# Side-chain requirements of a minibinder against a putative PIN domain

The site considered here, on a putative PIN domain from Thermodesulfovibrio, poses a problem of mixed chemistry. Its helices present aromatic and aliphatic side chains among charged ones, and the adjoining loops expose polar backbone. A binder has to cover the nonpolar surface without burying polar groups that then lack a partner.

Target sequence: MNENFYLLDTSFIVAFLSSKDVHHKRALELFVQTEGIFASNFLVFQETVTVICRRAREQNMLSSNLFRIINDFFNTIMIINEIPPREEILKIMENSQFLLSFTDASLIYYSGKLKAEILTFDNNLLSIK

Starting minibinder, 63 residues: MTHKEVGEKSFVSLSVRKFIAENAELGDDNPIIKEARALKDYLAKELLEAIAELDDEDIDPLI

Computed backbone of the complex, before any changes:
Amino acid sequence: MNENFYLLDTSFIVAFLSSKDVHHKRALELFVQTEGIFASNFLVFQETVTVICRRAREQNMLSSNLFRIINDFFNTIMIINEIPPREEILKIMENSQFLLSFTDASLIYYSGKLKAEILTFDNNLLSIK
Amino acid sequence: MTHKEVGEKSFVSLSVRKFIAENAELGDDNPIIKEARALKDYLAKELLEAIAELDDEDIDPLI
Repeated sequence: MNENFYLLDTSFIVAFLSSKDVHHKRALELFVQTEGIFASNFLVFQETVTVICRRAREQNMLSSNLFRIINDFFNTIMIINEIPPREEILKIMENSQFLLSFTDASLIYYSGKLKAEILTFDNNLLSIK
Repeated sequence: MTHKEVGEKSFVSLSVRKFIAENAELGDDNPIIKEARALKDYLAKELLEAIAELDDEDIDPLI
């Protein structure tokens, strides 16, 4: 059985988890309408925690419950456990004229390796992918 | 269904899809895989209906 792979970036995951995100409903729709296997990597996990902590601090709503929610989400998807090759990722960043973060570039790398589409709301990823 | 409930049910749906993917070697005719796919399809239908009815003003976030 061949399933399509879809890589979730930080913007998609934050939109999915936060009902106040402008893309929340669209993220829910994409999740349900997309047939295949959802995956991500540890770099995206690190960014997701960082973004959510920053937003929660700004709203004075930091709690360990946020960490449980994030961790539970990442337990529901497939995780790429490989350490991405540093030199190949840096080359992708350079080729994007440094518009892509290291994390975004890692998703481009695995998108090619897995023949996976990237689900994102980030205009830099959308313009390159 | 509230935004929070949609989110929680979406977690269940994702978990079922992950279970199917992790156990693909059992084959499509295996009774456990058949039951998991039926649950996945049921949850997808229920979620699509719930998402269509979400009110932007009825916010009950996971986060």

All structures and binding effects described here are predictions, obtained by evaluating modelled interfaces, and none is a measurement.

In the starting design, the binder's first helix lies across the target's F16, F31, F38, F73 and T76. Its second helix runs along target residues K25 to Q33, and its C-terminal loop reaches toward target L17 and I69. Each trial makes a mutation in the binder and is compared with the parent, the best design up to that point.

## 1. L62→F

L62→F, in the binder's C-terminal loop, ranks about level with the parent. The leucine only grazes target L17 and I69, whereas the phenylalanine rests against target S18, I52, A56 and L66. Binder P61 gains a backbone hydrogen bond to target S19, but binder I63 loses its hold on target I52, L66 and I69. The ring seems largely to displace its neighbour, and the mutation is not kept.

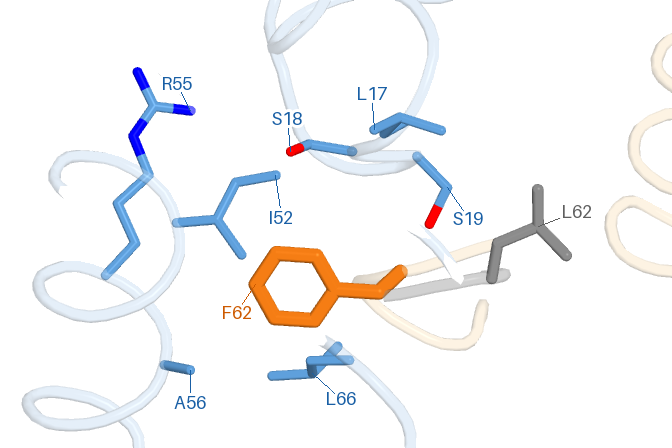
L62→F near target S18, I52, A56 and L66, with the old side chain in gray, the new one in orange and target residues in blue. These views use one predicted model apiece and draw its polar contacts as dashes; the description keeps to bonds found in a majority of the models.

## 2. I51→L

I51→L, in the second helix, has no appreciable predicted effect. Both isomers lie against target L28 and E29, and the leucine exchanges a contact with target K25 for one with V32. Moving the branch point apparently trades one patch of surface for a comparable one, so the parent stands.

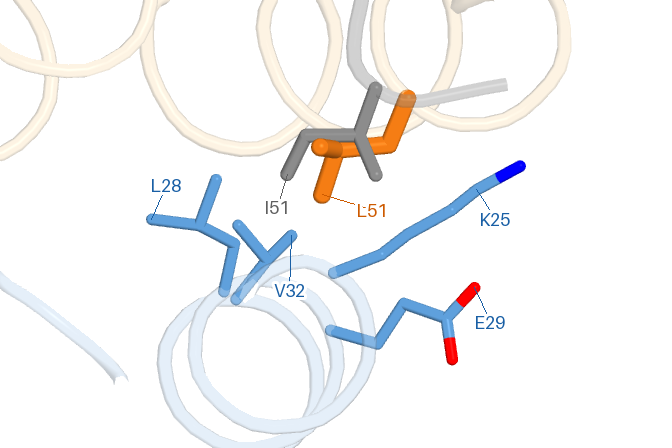
I51→L beside target K25, L28, E29 and V32.

## 3. L47→F

L47→F, one turn earlier in the same helix, underperforms in silico. The parent's leucine sits on target V32, but the mutant cannot be placed on the target with confidence, so its contacts cannot be compared. A rigid ring may be too bulky for this space, although that remains a conjecture. Leucine is retained.

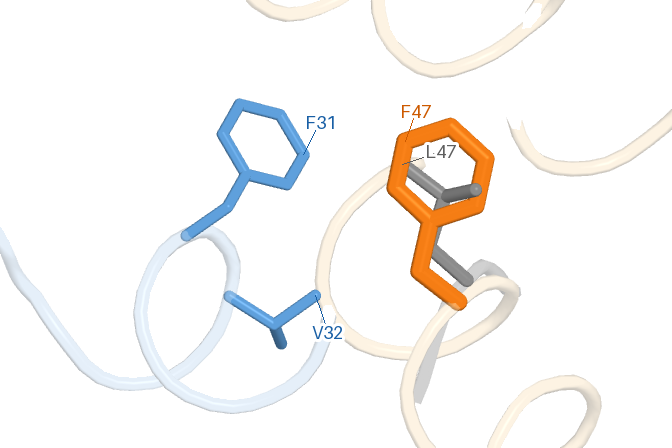
L47→F with target F31 and V32.

## 4. I51→T

With I51→T, the ranking is essentially unchanged. Threonine keeps the isoleucine's contacts with target L28 and E29 and gives up K25, while binder L47 picks up target F31. Since a smaller, more polar residue serves about as well as either aliphatic isomer, position 51 appears permissive. The parent remains in place.

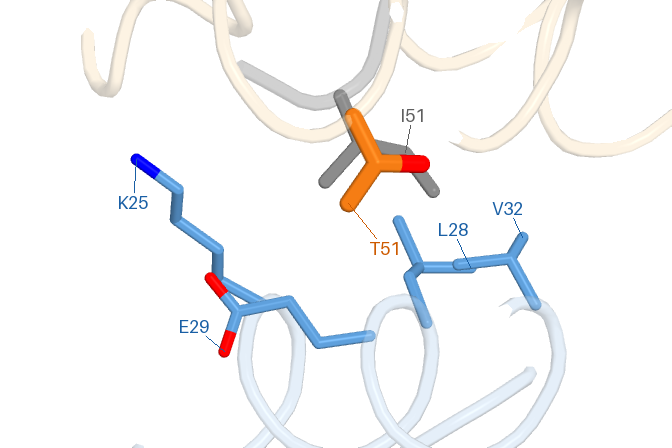
I51→T alongside target K25, L28, E29 and V32.

## 5. L47→I

L47→I is predicted to be neutral. Isoleucine covers target V32 as leucine does, and the loss of a distant contact between binder E22 and target M78 carries no evident cost. Together with the phenylalanine result, this suggests that position 47 is more sensitive to bulk than to branching. The mutation is not adopted.

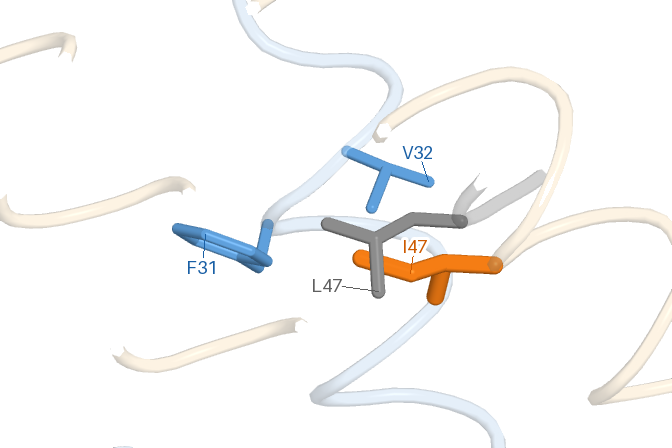
L47→I next to target F31 and V32.

## 6. E22→S

E22→S, in the first helix, neither helps nor hurts in the prediction. Glutamate leans on target M78, which the shorter serine scarcely reaches. Losing both the charge and most of this contact makes little difference, implying that the position is peripheral. The parent keeps its glutamate.

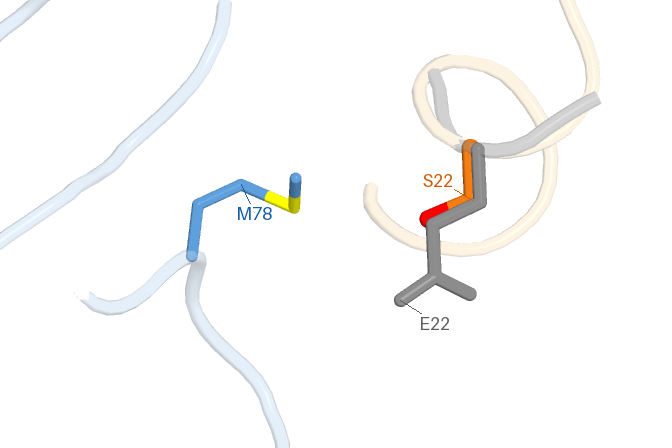
E22→S near target M78.

## 7. P61→Y

P61→Y, in the C-terminal loop, performs on a par with the parent in silico. Proline only brushes target S19, whereas the backbone of the tyrosine hydrogen-bonds to it. Binder L62 also settles onto target L17, but binder I63 leaves target L66 and binder I51 leaves target E29. These gains and losses plausibly cancel, and the mutation is set aside.

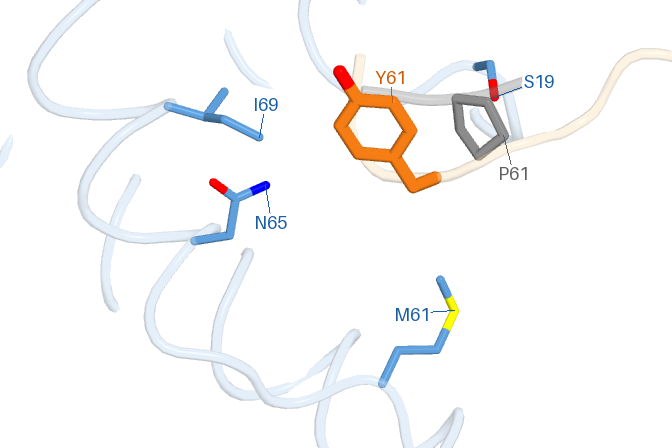
P61→Y with target S19, M61, N65 and I69.

## 8. S13→V

S13→V, in the first helix, ranks much the same as the parent. Valine touches target F31 just as serine does, and binder H3 loses its contact with target S19. A nonpolar side chain should suit an aromatic neighbour, but this one reaches no new partner, which may be why nothing is gained. The parent is unchanged.

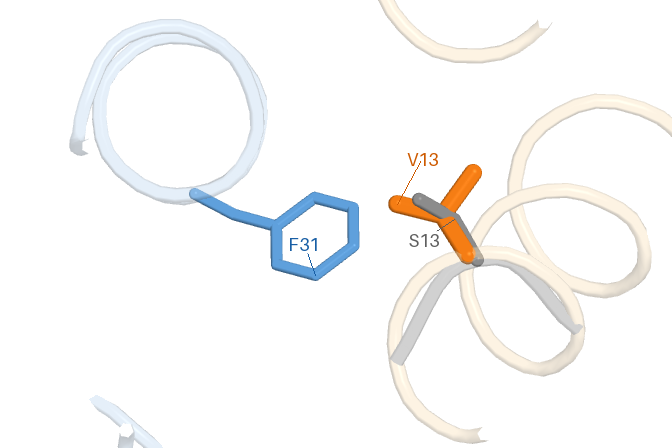
S13→V against target F31.

## 9. S13→Y

S13→Y is predicted to bind more tightly. In place of the serine's contact with target F31, the tyrosine lies against target V32 and hydrogen-bonds to its backbone. This outweighs several losses, namely binder S10 on target F31, binder L14 on target F73, and the salt bridge from binder R37 to target E3.

Given that valine made no difference, the likely advantage is reach combined with a polar tip. Tyrosine can cover nonpolar surface and also satisfy a backbone group near the end of a target helix. This design becomes the parent.

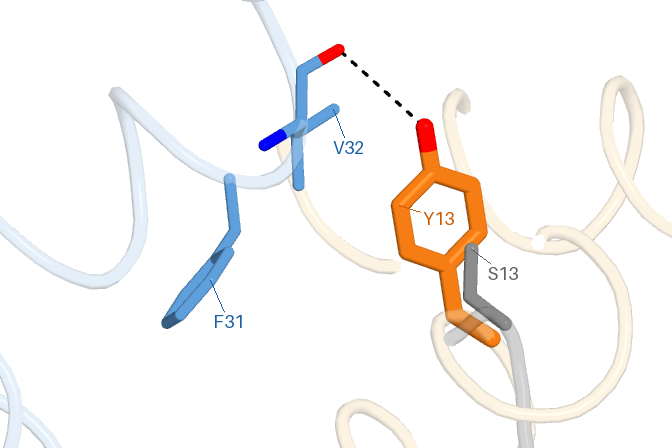
S13→Y beside target F31 and V32.

## 10. L54→I

L54→I, in the loop after the second helix, leaves the ranking about where it was. Leucine rests on target K25, while isoleucine makes only glancing contact with target K25 and L28. Close packing on the lysine therefore seems dispensable, at least with an aliphatic replacement. The mutation is not carried forward.

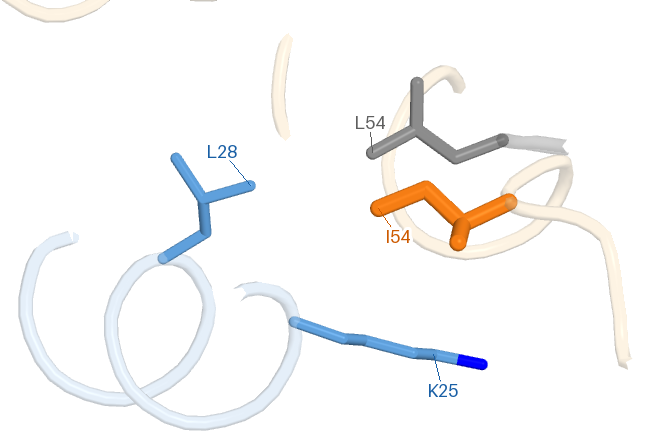
L54→I near target K25 and L28.

## 11. L14→Q

For L14→Q, in the first helix, the predicted effect is negative. Glutamine retains the leucine's contacts with target F31, F38 and T76 and adds a hydrogen bond to the T76 backbone. Binder H3 gains a hydrogen bond to target H24, while binder K18 loses its bond to the backbone of target I77 and its contact with M78.

The probable cost lies in placing an amide among aromatic rings, where the new bond may not repay the loss of hydration. A richer set of contacts need not mean a better interface, and leucine stays.

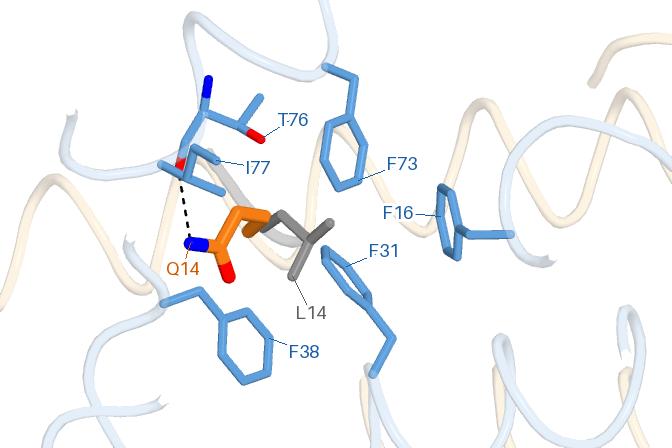
L14→Q among target F16, F31, F38, F73, T76 and I77.

## 12. F11→L

F11→L, also in the first helix, outperforms the parent in silico. Phenylalanine spreads across target F16, L17, D72, F73 and T76, whereas leucine contacts only F16 and F73. The contacts alone do not account for the gain. One possibility is that the ring is crowded here, and that a smaller, more flexible hydrophobic group fits the target's phenylalanines with less strain. The new parent carries S13→Y/F11→L.

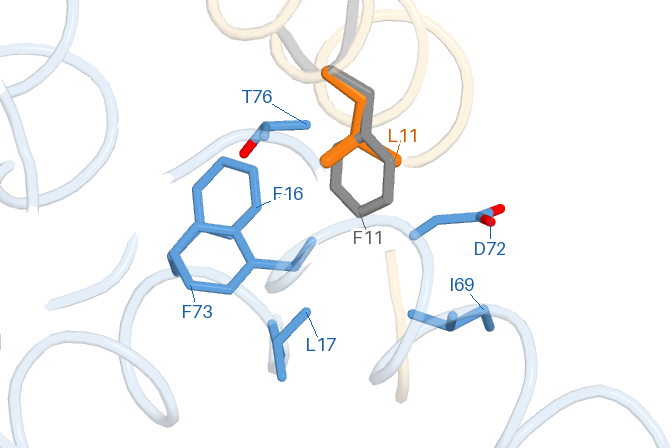
F11→L with target F16, L17, I69, D72, F73 and T76.

## 13. L54→H

L54→H ranks worse. In the current parent, this leucine just skims target L28, and the histidine has no persistent contact with the target. Binder L62 and I63 even gain packing, on target I69 and I52 respectively, so the contacts offer little explanation. Because isoleucine was tolerated earlier, aliphatic character may help to organize the binder's loop. The mutation is discarded.

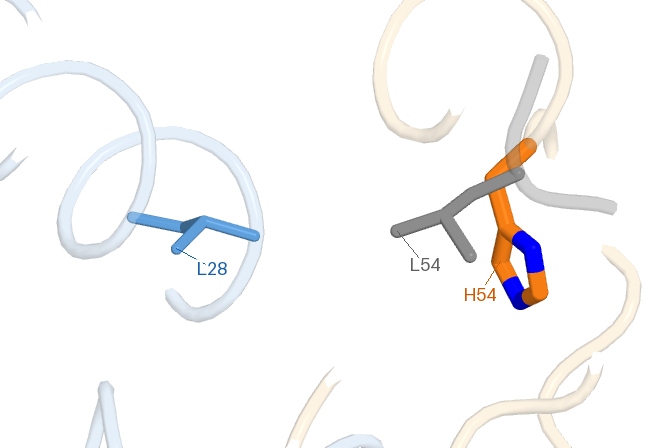
L54→H near target L28.

## 14. D60→Q

D60→Q, in the C-terminal loop, is expected to hurt binding. The backbone of the aspartate hydrogen-bonds to target S19, but the glutamine makes only marginal contact there. Binder I63 gains target L66, and binder I51 loses target K25. Since the lost bond belongs to the binder's main chain, the side chain probably acts indirectly, perhaps by shaping the loop. Aspartate is kept.

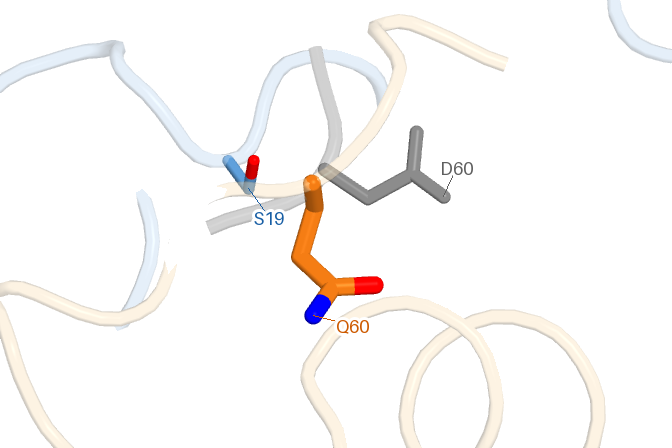
D60→Q beside target S19.

## 15. R17→E

R17→E, in the first helix, is predicted to bind far more weakly. The arginine lies on target F38 and hydrogen-bonds to the backbone of target F31, T34 and G36, where a helix gives way to a loop. With glutamate, modelling yields no reliable binding arrangement.

A guanidinium group is well suited to donating hydrogen bonds to a cluster of backbone carbonyls. A carboxylate cannot do so and would probably be repelled, both by these oxygens and by nearby target E35. The arginine appears to be an anchor, and it is retained.

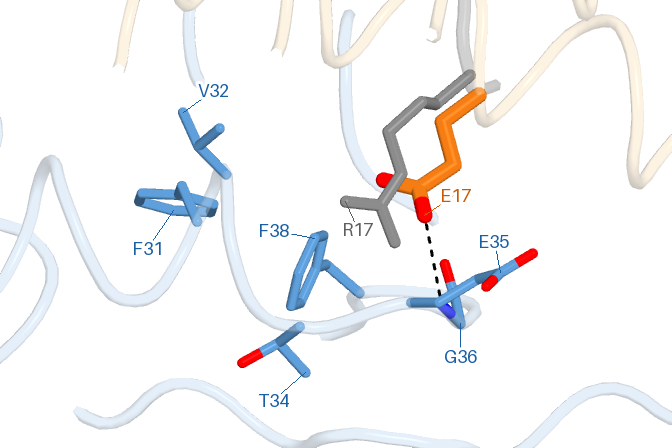
R17→E with target F31, V32, T34, E35, G36 and F38.

## 16. I59→V

The predicted effect of I59→V, in the C-terminal loop, is negligible. Both residues rest against target K20, and binder L48 loses its contact with target Q33. The extra carbon of isoleucine seems to contribute little against a flexible lysine. The parent is left as it is.

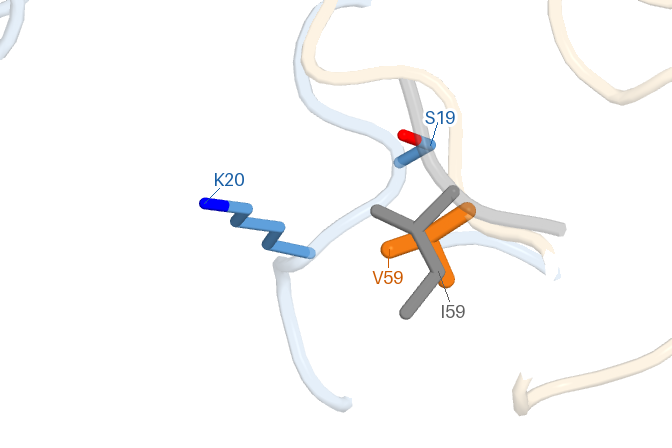
I59→V next to target S19 and K20.

## 17. L62→F

L62→F, now made in the parent carrying S13→Y/F11→L, ranks better. The leucine here lies on target I52 and L66. The phenylalanine instead packs against target F16, L17 and I69, and its backbone hydrogen-bonds to target S19.

The same mutation was neutral in trial 1, where the ring occupied a different position. Binder F11 then covered target F16 and L17, so its replacement by leucine may have opened room for F62, although no variant separates this from an influence of Y13. The mutation is kept.

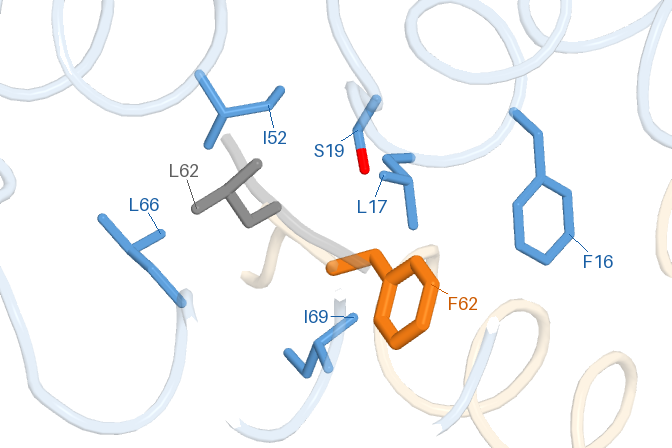
L62→F among target F16, L17, S19, I52, L66 and I69.

## The resulting design

The best design overall carries F11→L/S13→Y/L62→F. It ranks far better than the starting design, and its interface is predicted with confidence.

Final sequence: MTHKEVGEKSLVYLSVRKFIAENAELGDDNPIIKEARALKDYLAKELLEAIAELDDEDIDPFI

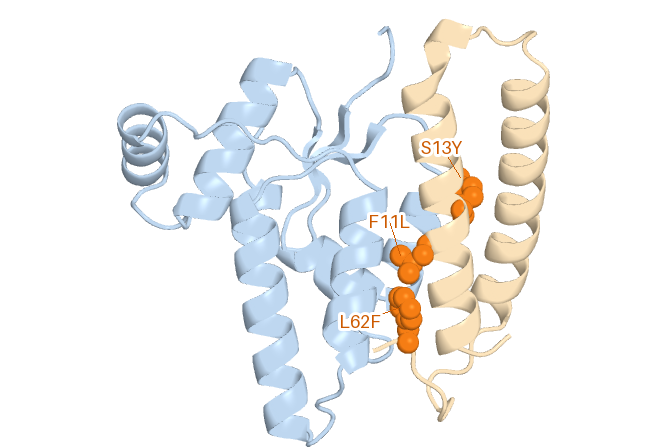
The whole final complex, with the target in pale blue, the binder in pale orange and the side chains that differ from the start as orange spheres.

## What the predictions favor at this site

The binder's first helix carries much of the modelled interface. The predictions favor arginine at position 17, donating hydrogen bonds to the backbone of target F31, T34 and G36, and tyrosine at 13, long enough to reach target V32. Leucine is preferred at both 11 and 14, facing the aromatic surface of target F16, F31, F38 and F73.

In the second helix, position 47 suits leucine or isoleucine against target V32. In the following loop, the predictions favor an aliphatic residue at 54, aspartate at 60 and, with L11 and Y13 present, phenylalanine at 62 against target F16, L17 and I69. Positions 22, 51, 59 and 61 tolerate the substitutions tried. Binder E8 and K40 form modelled salt bridges with target R68 and E35, but their value is untested.

The change most strongly disfavored is charge reversal at binder position 17. The predictions also argue against a polar amide at 14, phenylalanine at 11 or 47, histidine at 54 and glutamine at 60. Overall, they favor hydrophobic side chains sized to the available space, with hydrogen-bond donors directed at the target's exposed backbone.